# Side-chain swaps in a minibinder for MntR

The target is the transcriptional regulator MntR from Pirellulaceae.

Target sequence: MRKPSTRSSPTKNQHESVRKDHAIETAQDYVEAIDDLIAEKGECRLVEIARRFAVSHVTANRTVARLKRDGFVQSEPYGPISLTASGRRMAIESRRRHEIVLRFLKTLGVREETAVLDAEGMEHHVSEETLQAMERYVQRETETAEETNSSGKNPVAVNTKPRRRG

Starting binder: SREESRRIFLQAFRIFFFLFENRIPKGSPVFREAIARARALRERLRQMGEDGAVLAHIVELLERDAEAAQ

Predicted complex (target, then binder):
């Protein structure tokens, strides 16, 4: 009797996929933070990254070293950290994703504090198709809310002219 | 876990956007089945001890839409 082949490799593939997704999420978060720190303080140093992420300097350094190897970050030893062109594109994209998810959650009625935390936890997991759907939903809901408010405050003008049929 | 919570949220988003993007009739059996699936996801999240506010808002919005179409 032949056994169904419904197991084994999927579990291993799922674990490897989760690890790769986590590494990408970490890279996106780091480049966004580096971009923010440069904008806020004029430069970004490793100690500030470690503090921002509540990790040890060893952990932050290992991540930054990986980002340098992967071409997203540049620095001299113990010097300030900056983004390459690729790193800057990644930071911009990460920020775009954050804003889209955040606006969507707020439009659903999620209060600000919760929406910020949930957006940070989700923004790297959604597909581009899903992000575009979120944008379309927010756009439509915003237009609907504006139309409802206008109708409620402006009486319908349909009866401004009397009908006359002789 | 947080990873499991994320997967539940993503599944709920897929349900929500499937209904919205494909303009599924709000009074249809497909729409009602989607609500039932969203409720099941919300319950799984609650059993994990998570807040579930996002999923609760999704479920409430879908339920209001279905009621308005009745």

Every structure and binding outcome here is computed rather than measured.

## Trial 1: E3W/F9L/L10S/E21Y

Against the starting design, E3W/F9L/L10S/E21Y likely loses heavily on binding. No reliable pose emerges. Binder E3, F9 and L10 had little or no target contact, whereas E21 formed a salt bridge with target R136. Losing that charge pair may matter, but the combination hides each swap's share.

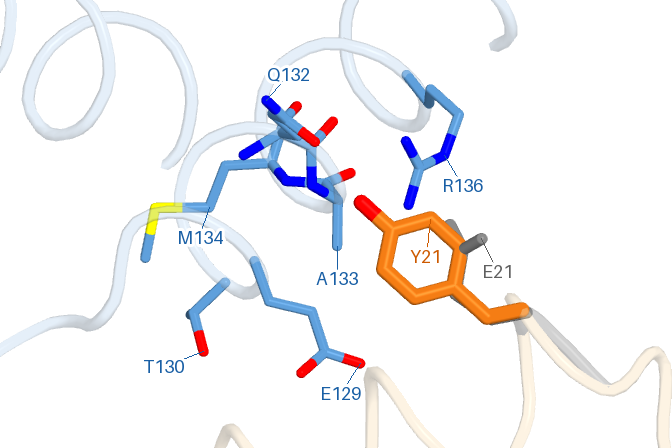
E21Y overlaid on the earlier pose, with the old side chain gray, the new orange, and target residues, including A133 and R136, blue. Each close-up shows one of several predicted models, with close polar atoms joined by dashes; some don't hold up in repeat predictions, and the text doesn't count them.

## Trial 2: F20L

Once F20L is made, the binder is predicted to grip far more loosely than the running best, still the starting design. Binder F20, on helix 1, lay against target Y137 and R140. The variant has no dependable placement, perhaps because leucine lacks the ring's flat face.

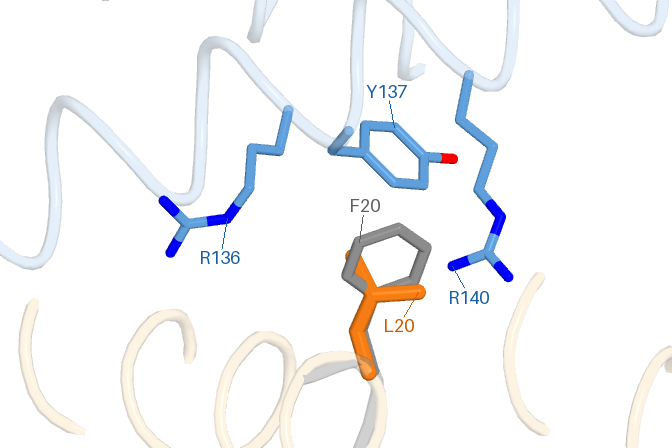
F20L overlaid on the earlier pose, beside target R136, Y137 and R140.

## Trial 3: E3H/F9P/F16M/F17A

E3H/F9P/F16M/F17A is expected to weaken the complex. Binder F16 contacted target F104, L108 and Y137, while binder F17 met F104, A133 and M134. Removing both rings probably costs hydrophobic packing, and proline may disrupt helix 1, though the new pose is uncertain.

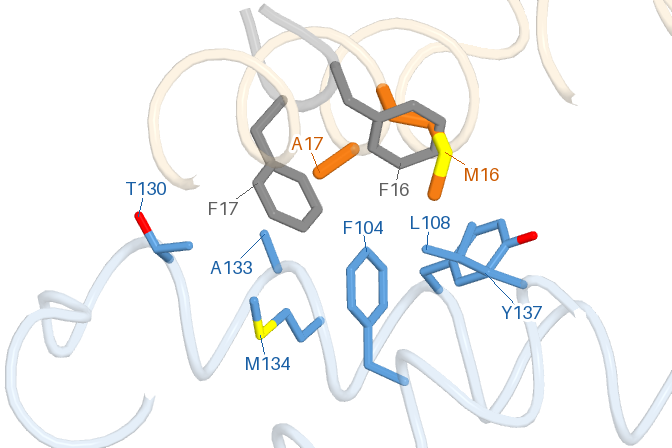
F16M/F17A near target F104, L108, M134 and Y137.

## Trial 4: L61K

The L61K variant is predicted to bind better and becomes the running best. On binder helix 3, leucine only grazed target Y137; lysine rests against target L108, presumably through its long hydrocarbon stem. Elsewhere, binder F13 gains contact with target T130, while binder R6 loses its hydrogen bond to target H125.

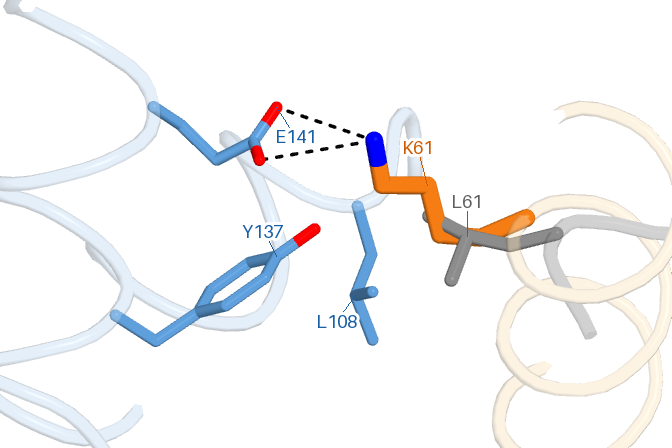
L61K near target L108, Y137 and E141.

## Trial 5: F17Y

Put simply, F17Y is expected to make this binder stick far less tightly. Binder F17 sat among target F104, A133, M134 and Y137, and the variant finds no clear pose. Tyrosine's added hydroxyl may be costly to bury in these largely nonpolar surroundings.

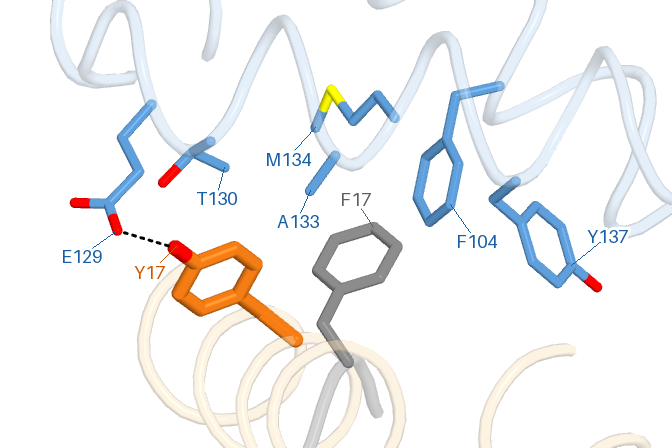
F17Y among target F104, A133, M134 and Y137.

## Trial 6: R2N/F13Y/H57Y/I58V

R2N/F13Y/H57Y/I58V: a much worse binder, by prediction. Binder R2 paired with target E25, binder H57 met target V110, and binder I58 brushed target L108. Binder F13 nestled against target M122, V126, T130 and M134, where a hydroxyl may fit poorly. With the pose unresolved and the swaps combined, none can be singled out.

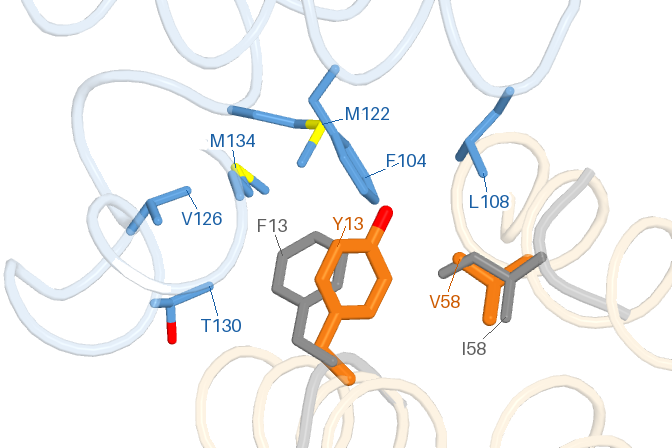
F13Y/I58V near target F104, L108, M122 and M134.

## Trial 7: F17L

Against the running best, F17L likely loses on binding. The binder adopts a different pose, with residue 17 leaving the patch around target F104 and M134 for D118, G121 and M122. In this background, the smaller side chain seems unable to hold the original arrangement.

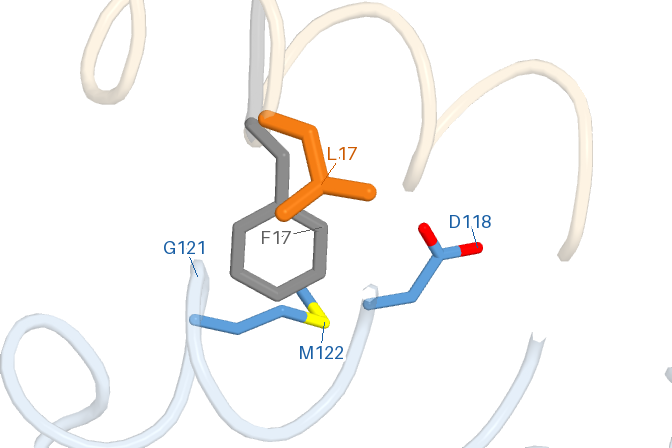
F17L near target D118, G121 and M122, with the old binder overlaid on the new pose.

## Trial 8: E21L

Once E21L is made, the modelled grip is far looser than that of the running best. The salt bridge to target R136 disappears, and leucine meets target G121 in a different pose. This single swap suggests that the charge pair helps orient helix 1.

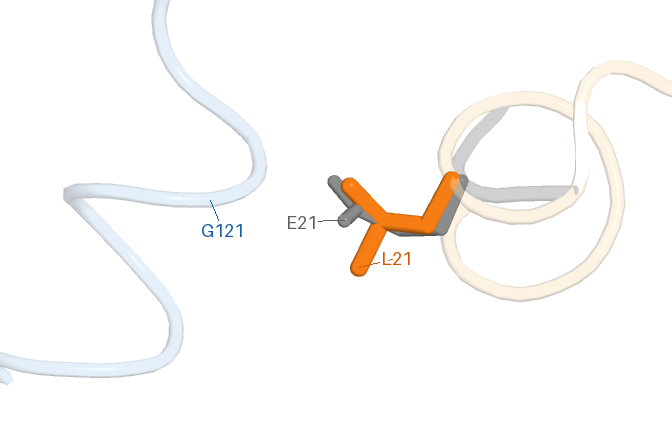
E21L near target G121, with the old binder overlaid on the new pose.

## Trial 9: F17W

F17W is expected to weaken the complex greatly. No convincing pose remains. Tryptophan is still aromatic, but its double ring is probably too bulky for the space phenylalanine occupied between target F104, A133, M134 and Y137.

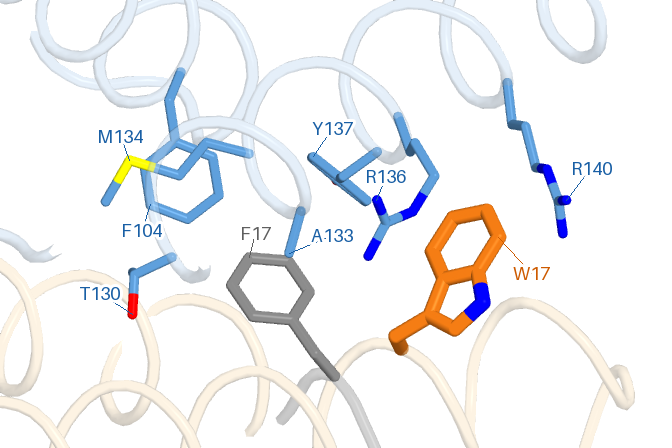
F17W among target F104, A133, M134 and Y137.

## Trial 10: H57A

The H57A variant is computed to bind better, so this swap joins L61K in the running best. Histidine touched target V110; alanine meets L108 instead. Binder F13 also gains target F104, and binder F17 gains target T130. A smaller side chain on helix 3 may let the whole face settle more snugly.

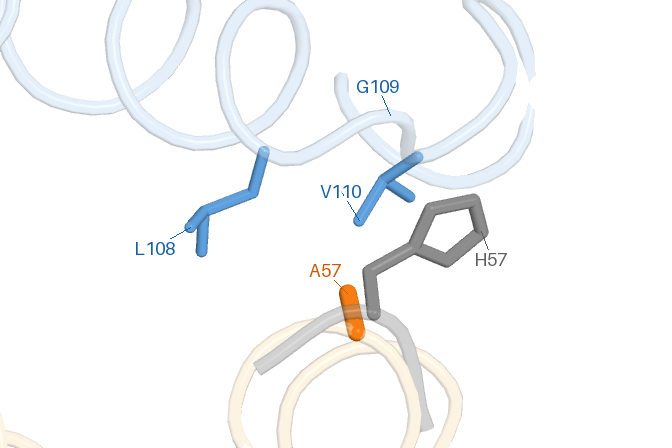
H57A beside target L108, G109 and V110.

## Trial 11: F17R/V54F/A57H/K61L

F17R/V54F/A57H/K61L makes this binder stick far less tightly in the prediction, with no trustworthy pose. It undoes both retained swaps and puts a charge where binder F17 met nonpolar target residues. It also enlarges binder V54, which fitted against target L105, D118 and M122. Any of these could contribute.

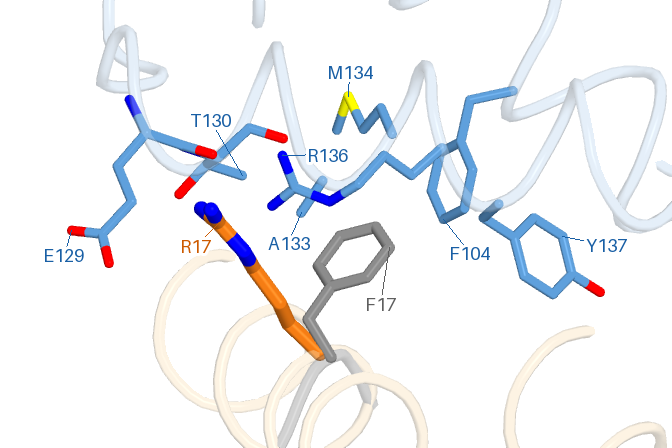
F17R overlaid on the earlier pose, near target F104, A133 and M134.

## Trial 12: F17V/F20W/A53S/A57Y

F17V/F20W/A53S/A57Y: a far worse predicted binder. Its placement is uncertain, so explanations are tentative. Valine may underfill the site by target F104, tryptophan may crowd target Y137, and tyrosine restores bulk beside target L108. Binder A53 had only skimmed target V110 and T114.

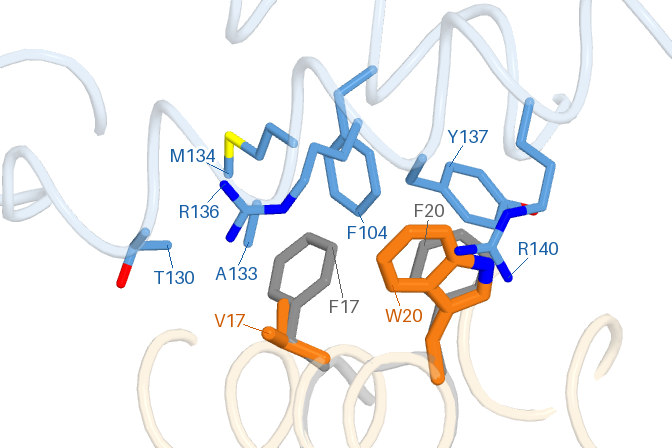
F17V/F20W overlaid on the earlier pose, near target F104, M134, Y137 and R140.

## Trial 13: R6N/F13V/F16A/V54K

Against the running best, R6N/F13V/F16A/V54K likely loses badly on binding. The pose shifts, binder A16 and K54 make no lasting contact, and binder V13 keeps only target F104. Binder N6 trades target H125 for M122 and a hydrogen bond to the G121 backbone. These and other new contacts apparently cannot repay the lost hydrophobic packing.

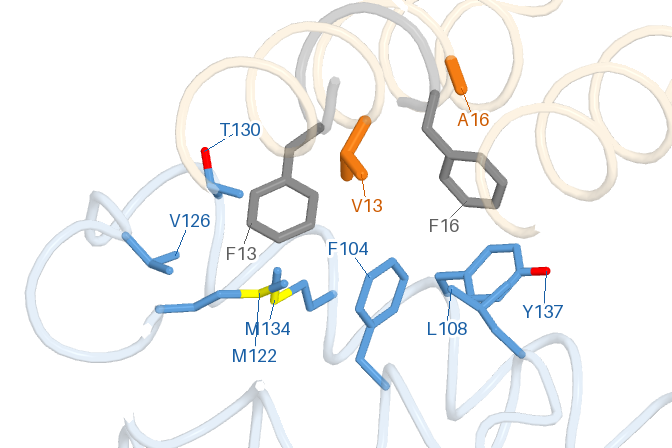
F13V/F16A near target F104, L108, M122 and Y137.

## Trial 14: F13I

Once F13I is made, the binder is expected to grip far more loosely than the running best. In a different pose, isoleucine retains target F104 and M122 but exchanges V126 and M134 for L105. Its shorter, branched shape may fit poorly alongside the binder's current side chains.

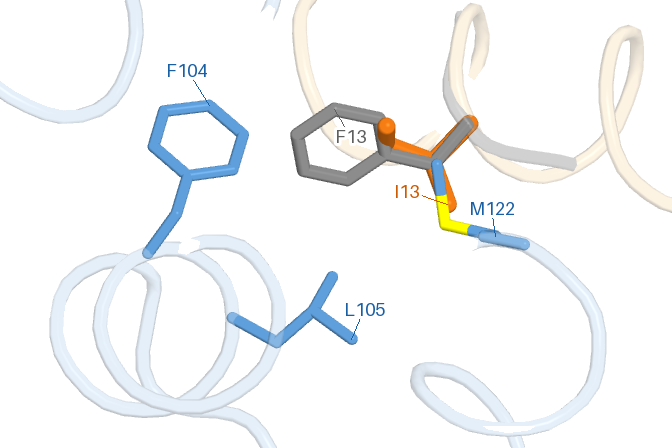
F13I near target F104, L105 and M122, with the old binder overlaid on the new pose.

## Trial 15: F9K/F13I/F17L/F20Q

F9K/F13I/F17L/F20Q is expected to strengthen the complex, and all four swaps enter the running best. Binder K9 keeps phenylalanine's contact with target M122 and adds a salt bridge to D118. Binder I13 and L17 both reach target F104 and M134, while binder Q20 retains only target Y137. Binder L10 gains target M122 and H125, although binder K61 loses its packing.

F13I and F17L each lowered predicted binding alone, so their effects depend on context. Perhaps the new salt bridge steadies a pose in which the smaller side chains fit together.

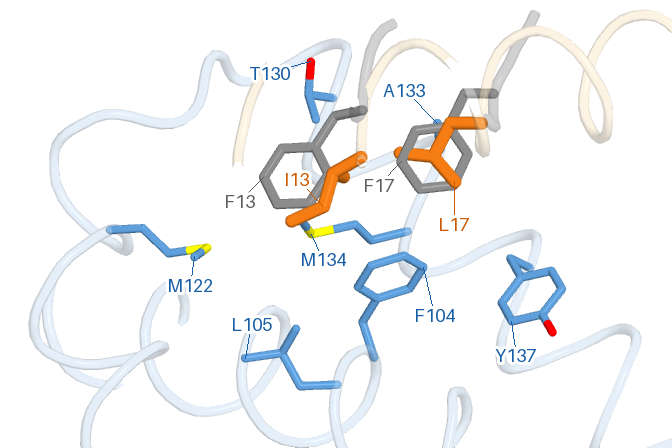
F13I/F17L among target F104, M122, A133 and M134.

## Trial 16: K61I

The K61I variant is predicted to bind about as well and is not kept. Lysine by now only grazes target Y137. Isoleucine rests against target L108, a reasonable hydrophobic match that brings no evident gain.

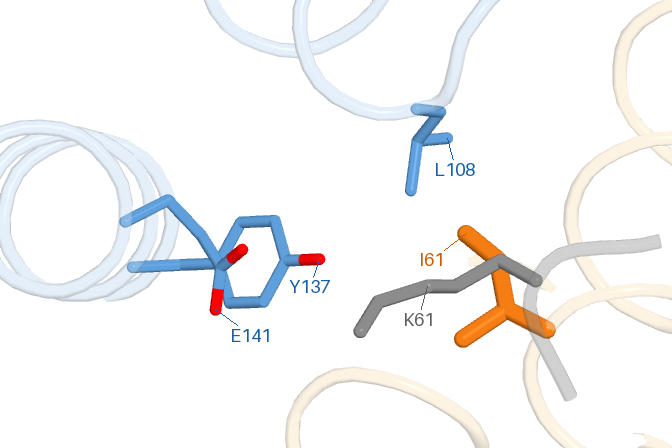
K61I near target L108, Y137 and E141.

## Trial 17: K61R

Put simply, K61R is expected to leave this binder sticking much as before, so lysine stays. Arginine forms hydrogen bonds to target Y137 and the T107 backbone, plus a salt bridge with E141. The contacts do not explain the tie, though exposed polar pairs often gain little over contact with water.

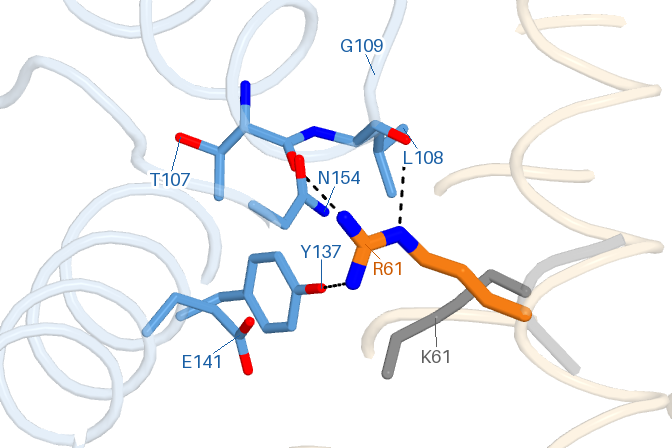
K61R near target T107, Y137 and E141.

## Trial 18: K9V

K9V: essentially no change in predicted binding, and the running best stands. Valine gives up the salt bridge to target D118 and scarcely reaches M122. However, binder D51 no longer sits near the like-charged D118, which may offset the loss. The bridge alone therefore seems unlikely to explain trial 15.

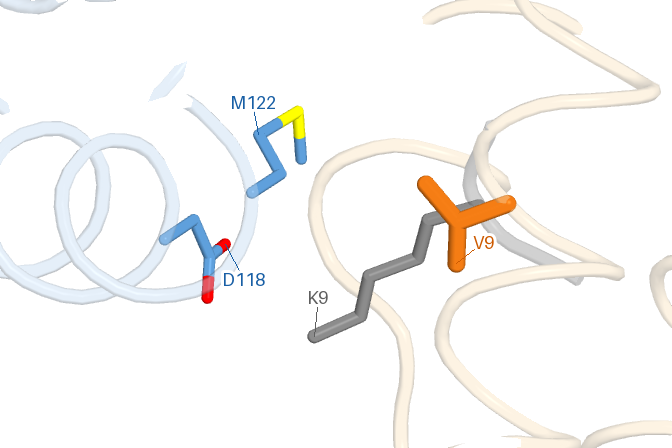
K9V beside target D118 and M122.

## Trial 19: R6T

Against the running best, R6T likely ties on binding and is not adopted. Threonine keeps target M122 but loses arginine's packing and hydrogen bond with target H125, suggesting that those interactions are dispensable.

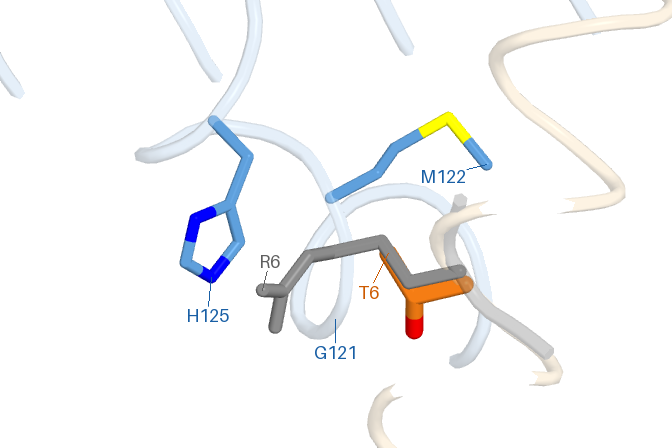
R6T near target G121, M122 and H125.

## The design with F9K/F13I/F17L/F20Q/H57A/L61K

The overall best comes from trial 15 and is predicted to bind far better than the start, with a confidently modelled interface.

Final binder: SREESRRIKLQAIRIFLFLQENRIPKGSPVFREAIARARALRERLRQMGEDGAVLAAIVEKLERDAEAAQ

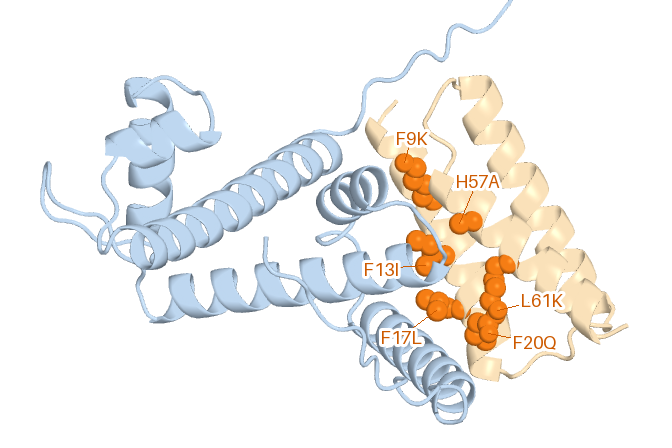
The final complex, with the target pale blue, the binder pale orange, and side chains changed from the start as orange spheres.

## What MntR wants from a binder

The predictions favor a hydrophobic stripe on binder helix 1, with positions 13, 16 and 17 covering target F104, L108, M122, A133, M134 and Y137. Isoleucine, phenylalanine and leucine serve respectively, though I13 and L17 are favored only as part of the set that includes K9 and Q20. Binder L10 extends the stripe toward target H125. On helix 3, they favor compact nonpolar side chains: V54 against target L105, and A57 and I58 against target L108.

At the rim, they favor glutamate at binder position 21, paired with target R136. Binder positions 6, 9 and 61 are more permissive in the final design, accepting threonine, valine, and isoleucine or arginine, respectively.

They disfavor tyrosine or tryptophan at binder position 17, leucine at 21, and shrinking F13, F17 or F20 alone in the ways tried. Bulk at 57, charge at 17 or 54, and loss of F16 also look risky, although that evidence comes mostly from combined swaps.